# Designing a minibinder against a DUF4347 domain

The target was a DUF4347 domain-containing protein from Pirellulaceae.

Target sequence: MKHRFYAHINLVVLSKEDFSSDPQLKSNLAQFFQIDGLKARELLKNEYFTILAHGEPENLDGLNDQASLGWIHNLYQAYGKRRKILLLACDTGWVLCRKVAMMLKQQVIAPNSEATFDFKTGNIIVTGDNKSKWVKCYPSGNMEYSRGKVLEASFLE

Starting binder sequence: SLSVKVNIELRGDLSEKELKEKEKYYKEKMENAKSIEEAFKGLKEAIMFALDNKLTLIINIKIIYED

Backbone model:
């Protein structure tokens, strides 16, 4: 077998909020998938169903909690193909992540604070205090926290 | 050699004609990419277009590279 690179990207971008007044947020959201600035190879190898949106603890994209869950449910049924879920939406690791994992019977990873791209390292990180982590939520409702602020490939396993 | 296969859908408050034209544009741009970097640049442009126009973007990209 010759040397090969494989990537599967399954992405939904929810963008009903007006980002024109916050160009830094828009730029950060768009940069999560730049290969030269991220350890995107590891993210892409795991074939996550990735949702990119503005988030709050209980909801996405300015929707209320029930509308957020309904939208995620419908998108996952149409496009998710039983993949693990990466919810790239700030703060959703507090509440929404767990509800989605239980609803869809699937592992969901989300940040419990602001997530951003670190241009110097190419890492995706959670910013905040010592309680700010990546959260992995299971179908059972159990939750596991990352050791540090960087979204590491080992945590995506 | 590089192979890029793209399935893309845009939803929102643009005409059906404009949505379909942009879907085709970004699909062809990424599938015709000459490098992995060029393919991801096309993805970034599609994301920025969706953000600028308050659209939902649904995209699946499969990239295979063999030297």
């Amino acid at each position: 077998m010759k040397h090969r690179f494989y990537a599967h990207i399954n992405l939904v971008v929810l963008s009903k909020e007006d980002f024109s007044s916050d160009p830094q947020l828009k730029s950060n959201l768009a940069q999560f998938f730049q290969i030269d600035g991220l350890k995107a190879r590891e993210l892409l190898k795991n074939e996550y169903f990735t949702i990119l949106a503005h988030g709050e603890p209980e909801n996405l994209d300015g929707l209320n909690d029930q509308a957020s869950l309904g939208w995620i449910h419908n998108l996952y049924q149409a496009y998710g193909k039983r993949r693990k879920i990466l919810l790239l939406a700030c703060d959703t690791g507090w509440v929404l992540c767990r509800k989605v994992a239980m609803m869809l019977k699937q592992q969901v990873i989300a940040p419990n604070s602001e997530a951003t791209f670190d241009f110097k390292t190419g890492n995706i990180i959670v910013t905040g205090d010592n309680k700010s982590k990546w959260v992995k939520c299971y179908p059972s409702g159990n939750m596991e926290y990352s050791r540090g602020k960087v979204l590491e490939a080992s945590f995506l396993e | 050699s590089l192979s890029v296969k793209v399935n893309i859908e845009l939803r929102g408050d643009l005409s059906e004609k404009e949505l379909k034209e942009k879907e085709k544009y970004y699909k062809e741009k990424m599938e015709n990419a000459k490098s992995i970097e060029e393919a991801f640049k096309g993805l970034k442009e599609a994301i920025m277009f969706a953000l600028d126009n308050k659209l939902t973007l649904i995209i699946n990209i499969k990239i295979i590279y063999e030297d």

Every structure and outcome here came from a prediction model's picture of the interface, not from an experiment.

## The pairing strand and the loop before it

The first candidate carried p.Ile58Val in the binder's second strand, where Ile58 lay against the target's Val12, Leu75 and Tyr79. Predicted affinity fell, and the starting design remained the running best. The model could not place the variant reliably; valine, one carbon shorter, perhaps underfilled this hydrophobic patch.

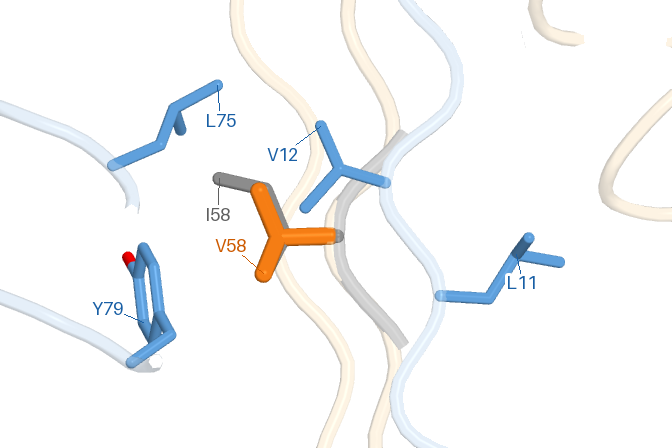
The p.Ile58Val swap near target Val12, Leu75 and Tyr79, with the old side chain gray, the new one orange and target residues blue. The close-ups each come from a single predicted structure, whose polar contacts are dashed; some don't hold up in repeat predictions, and the text doesn't count them.

On the same strand, p.Thr56Val replaced a threonine that only grazed the target's Val12, Val13, Leu14 and Trp71. The modelled interface improved, and the swap was kept. Val56 rested against target Leu14, and that closer fit may have mattered more than losing the hydroxyl.

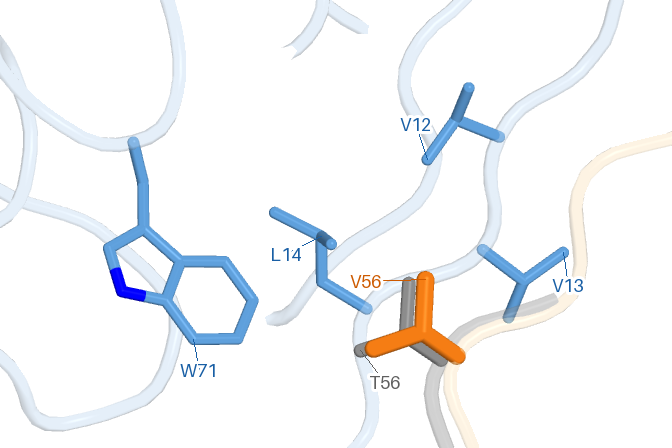
The p.Thr56Val swap near target Val12, Val13, Leu14 and Trp71.

In the preceding loop, p.Lys54Gly removed a side chain that leaned on the target's Asp18. This candidate was far inferior by the score. No dependable binding pose emerged, possibly because glycine loosened the loop and gave up a positive charge beside an acidic residue.

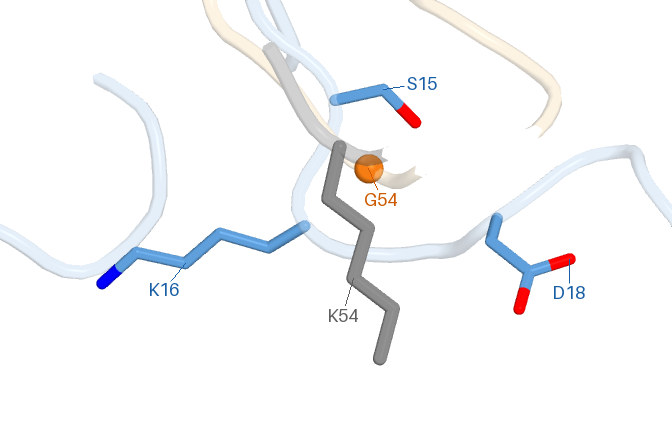
The p.Lys54Gly swap near target Ser15, Lys16 and Asp18.

The swap p.Ile58Leu exchanged the isoleucine, then touching target Val12 and Tyr79, for its isomer. Predicted affinity fell sharply, and the pose was uncertain. Leucine is equally hydrophobic but branches farther from the backbone, so the site seemed to need both isoleucine's length and its shape.

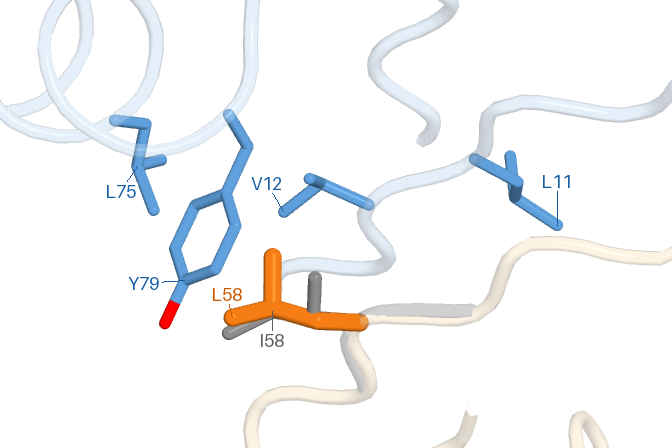
The p.Ile58Leu variant laid onto the earlier design's pose, near target Val12, Leu75 and Tyr79.

Farther along the strand, p.Asn60Ser shortened a residue hydrogen-bonded to the target's His8 and Asn10. The modelled interface deteriorated greatly, so Asn60 stayed. Serine bonded to both partners, and binder Ile58 gained contact with target Leu75, so the contacts did not explain the loss.

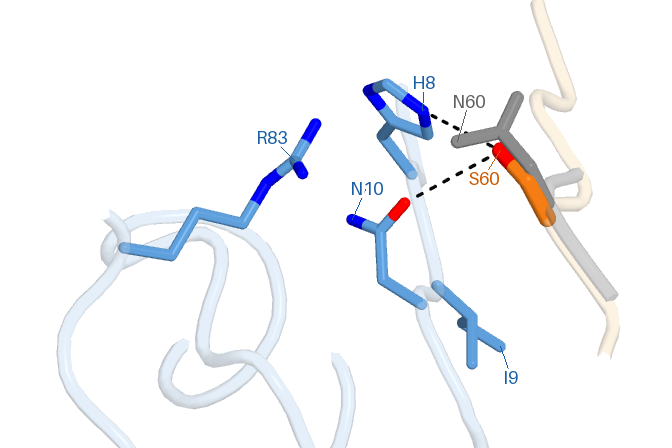
The p.Asn60Ser swap near target His8 and Asn10.

## The second helix and its neighbours

One candidate combined p.Lys44Leu and p.Leu51Ile in the binder's second helix with p.Leu55Phe in the loop. Lys44 had brushed the target's Ala30, Gln31 and Gln34; Leu51 had contacted target Val13, Ser15, Phe19 and Lys26; and Leu55's backbone had hydrogen-bonded to target Ser15. Predicted affinity rose, and all three swaps entered the running best.

Leu44 settled against target Leu29, Ala30 and Phe33, Ile51 touched target Phe19, and Phe55 kept the backbone bond. Binder Phe40 also reached target Phe33, while binder Ile47 and Met48 left target Ala30. Leucine plausibly suited that nonpolar helical face better than lysine, but no swap could be credited alone.

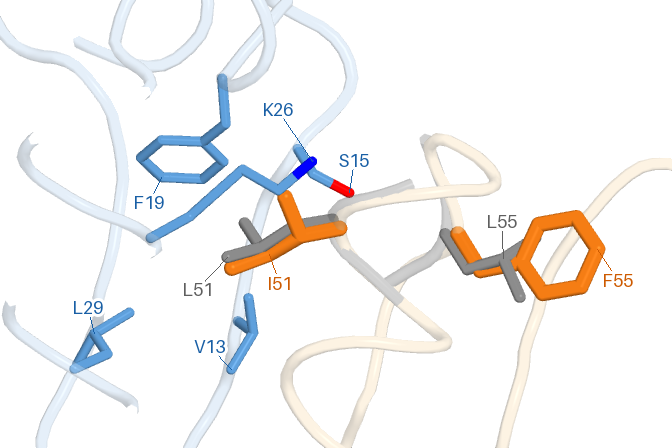
The p.Leu51Ile and p.Leu55Phe swaps near target Val13, Ser15, Phe19 and Lys26.

Next, p.Ile51Asp put an acid where isoleucine met the target's Phe19. Predicted affinity dropped steeply. The model found no trustworthy pose, probably because shielding a charge from water beside an aromatic ring is costly.

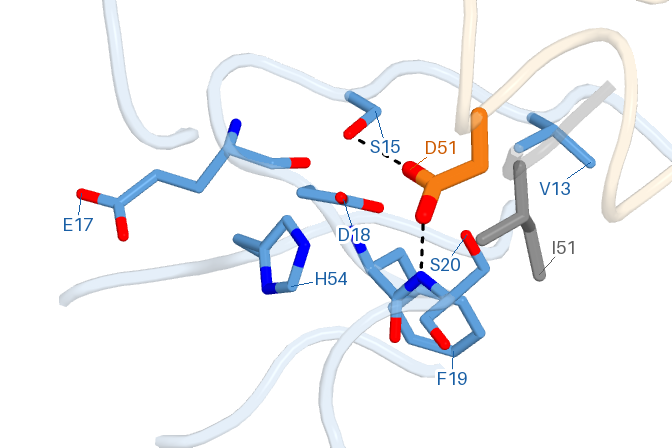
The p.Ile51Asp swap near target Val13, Ser15, Asp18 and Phe19.

Another candidate joined p.Glu37Trp and p.Ile51Trp in the helix with p.Ile64Asp in the second strand. Glu37 had formed a salt bridge with target Arg41, Ile51 had touched target Phe19, and Ile64 had lain against target Tyr6. By the score, the combination was far inferior. Its placement was unreliable, and the lost ion pair, crowding by tryptophan or the new acid could each have contributed.

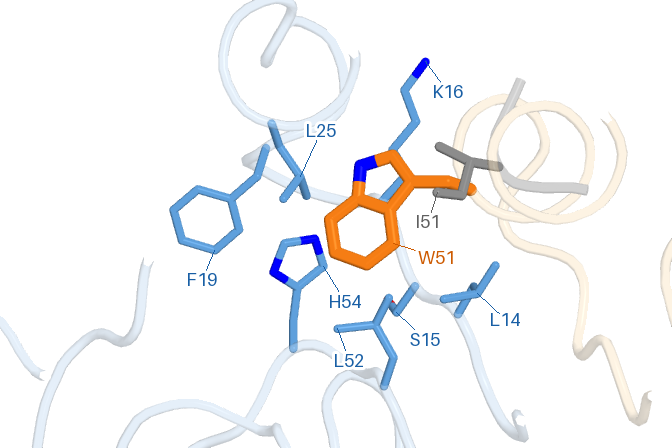
The p.Ile51Trp swap near target Leu14, Ser15, Phe19 and Leu25.

In the loop, p.Lys54Arg altered a lysine that by then only skimmed the target's Ser15 and Lys16. The modelled interface deteriorated severely, leaving no convincing pose. Charge alone was apparently not enough, though such light contacts hardly explained why neither arginine nor glycine could substitute.

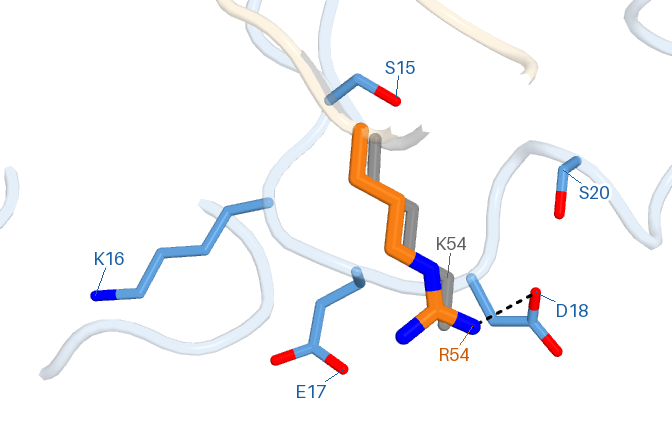
The p.Lys54Arg swap near target Ser15, Lys16 and Asp18.

## The strand pairing and the helix tip

With p.Ile63Ser, the binder's strand changed at a residue that pressed against target Phe5 and shared a backbone hydrogen bond with target Ala7. A large fall in predicted affinity followed. Ser63 made only faint contact with Ala7, binder Phe40 lost target Ile9 and Arg41, and binder Ala50 lost its backbone bond to target Ser15. The isoleucine probably braced the strand pairing, with effects reaching into the helix.

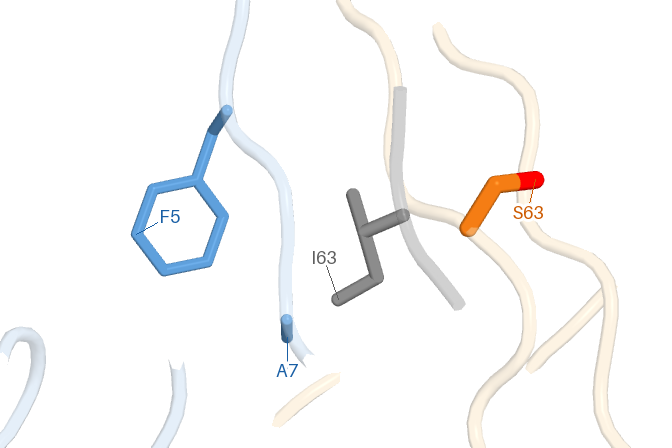
The p.Ile63Ser swap near target Phe5 and Ala7.

At the helix tip, p.Asp52Asn neutralized the binder's salt-bridge partner for target Lys26. The candidate proved far inferior by the score and could not be positioned with confidence. Asparagine is nearly the same size as aspartate, which pointed to the missing charge.

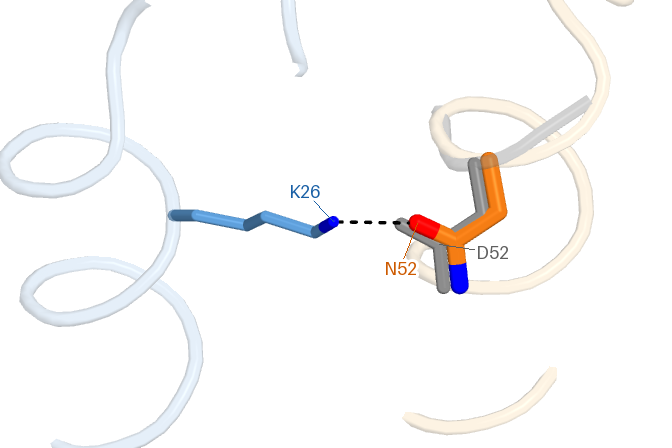
The p.Asp52Asn swap near target Lys26.

The swap p.Leu57Val shortened a strand residue that met the target's Val13 through both side-chain contact and a backbone hydrogen bond. Predicted affinity fell a long way, with no secure pose. Although valine generally suits strands, it may have lacked the reach needed here.

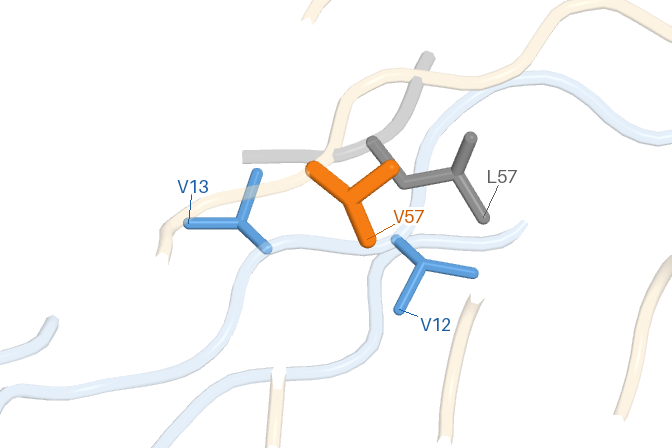
The p.Leu57Val swap near target Val12 and Val13.

Then p.Lys62Glu reversed the charge of a strand residue lying along the target's Tyr6 and His8. The modelled interface deteriorated drastically, and the binder's position became uncertain. Lysine's long carbon chain can rest against rings, which the shorter, acidic glutamate probably did less well.

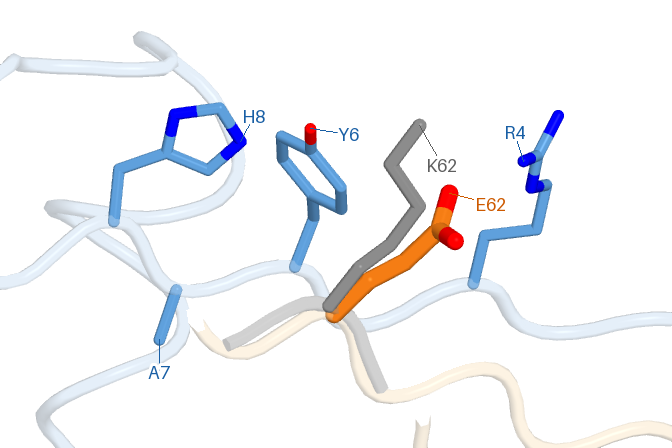
The p.Lys62Glu swap near target Arg4, Tyr6 and His8.

Back in the helix, p.Ile51Leu restored the starting residue where isoleucine touched target Phe19. The result was far inferior by the score, with no credible pose. Leucine had been accommodated earlier, so the preference for isoleucine may have depended on binder Leu44 and Phe55.

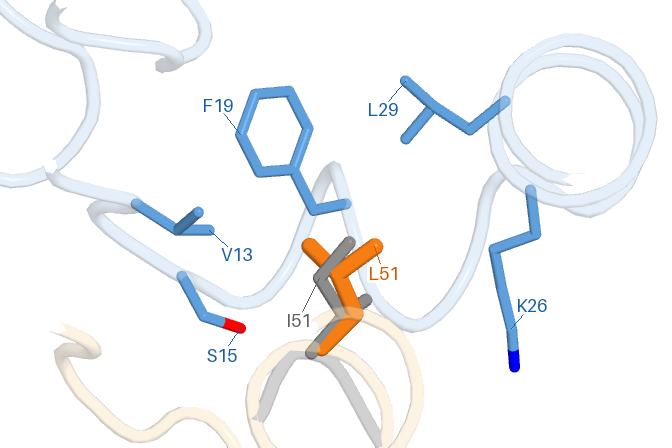
The p.Ile51Leu swap near target Val13, Ser15, Phe19 and Lys26.

## Along the second strand

The swap p.Asn60Ser came up again, now alongside Leu44, Ile51 and Phe55, with Asn60 still hydrogen-bonded to target His8 and Asn10. Predicted affinity rose, and Ser60 joined the running best. Serine kept both partners, and binder Ile51 gained contact with target Val13. The opposite outcomes suggested a dependence on the surrounding sequence that local bonds did not explain.

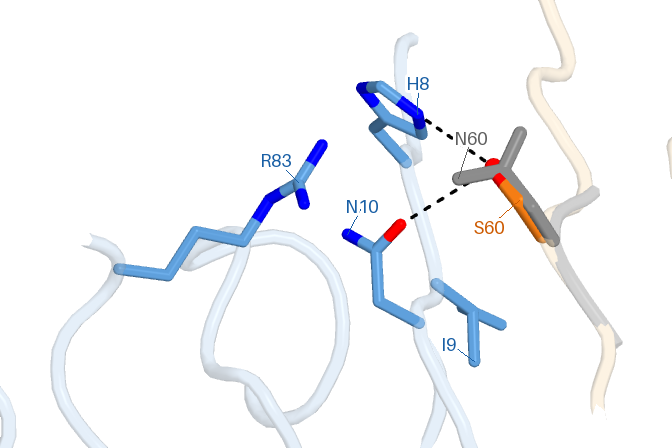
The p.Asn60Ser swap near target His8, Ile9 and Asn10.

Next, p.Val56Thr reinstated threonine where valine rested against target Leu14. The modelled interface improved, and the swap was carried forward. Thr56 held the Leu14 contact, binder Phe40 reached target Gly37, and binder Ile58 regained target Leu75, although binder Arg11 lost its hydrogen bond to target Tyr79. Valine and threonine share a shape, so fit against Leu14 seemed more important than polarity.

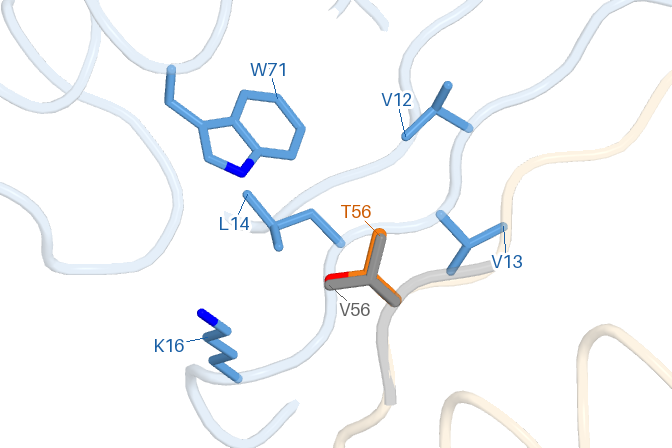
The p.Val56Thr swap near target Val12, Leu14 and Trp71.

Near the strand's end, p.Ile64Glu replaced the isoleucine lying against target Tyr6. Predicted affinity fell, and Ile64 was retained. Glu64 still touched the ring, but a charged side chain probably covered it less favorably and suited the strand less well.

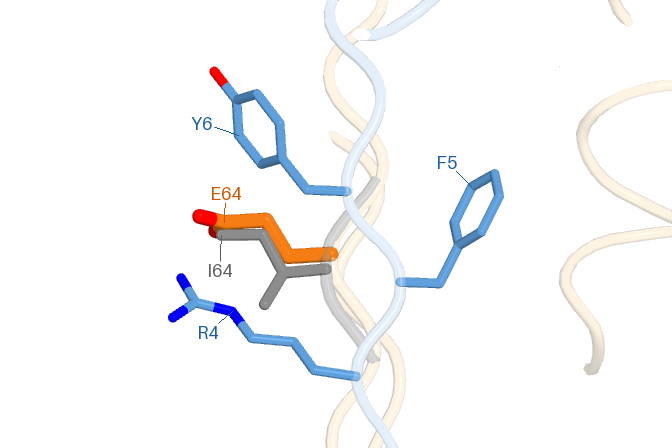
The p.Ile64Glu swap near target Arg4, Phe5 and Tyr6.

## The whole interface

The overall best design differed from the start by p.Lys44Leu, p.Leu51Ile, p.Leu55Phe and p.Asn60Ser. It was far superior to the start by the score, and its interface was predicted with confidence.

Final binder sequence: SLSVKVNIELRGDLSEKELKEKEKYYKEKMENAKSIEEAFKGLLEAIMFAIDNKFTLIISIKIIYED

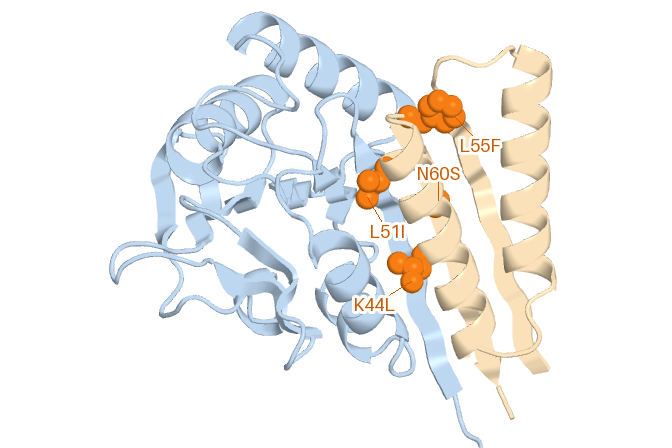
The final complex, with the target pale blue, the binder pale orange and side chains that differ from the start as orange spheres.

The predictions favored a binder strand paired along the target's edge, with backbone bonds from Leu57, Ile59, Ile61, Ile63 and Tyr65 to target Val13, Leu11, Ile9, Ala7 and Phe5. They preferred full-sized hydrophobic side chains there: Leu57 on target Val13, Ile58 against target Val12, Leu75 and Tyr79, Ile63 on target Phe5, and Ile64 on target Tyr6. Binder Lys62 suited target Tyr6 and His8, while the choices of Thr56 and Ser60 depended on context.

On the binder's helix, the predictions favored a nonpolar face, with Phe40, Leu43, Leu44 and Ile47 gathered around target Phe33 and Ile51 against target Phe19. Beside it, they favored Asp52 opposite target Lys26, and lysine at loop position 54. They argued against shortening the strand's hydrophobic anchors, placing acids at binder positions 51, 62 or 64, neutralizing Asp52, and treating leucine and isoleucine, or lysine and arginine, as interchangeable.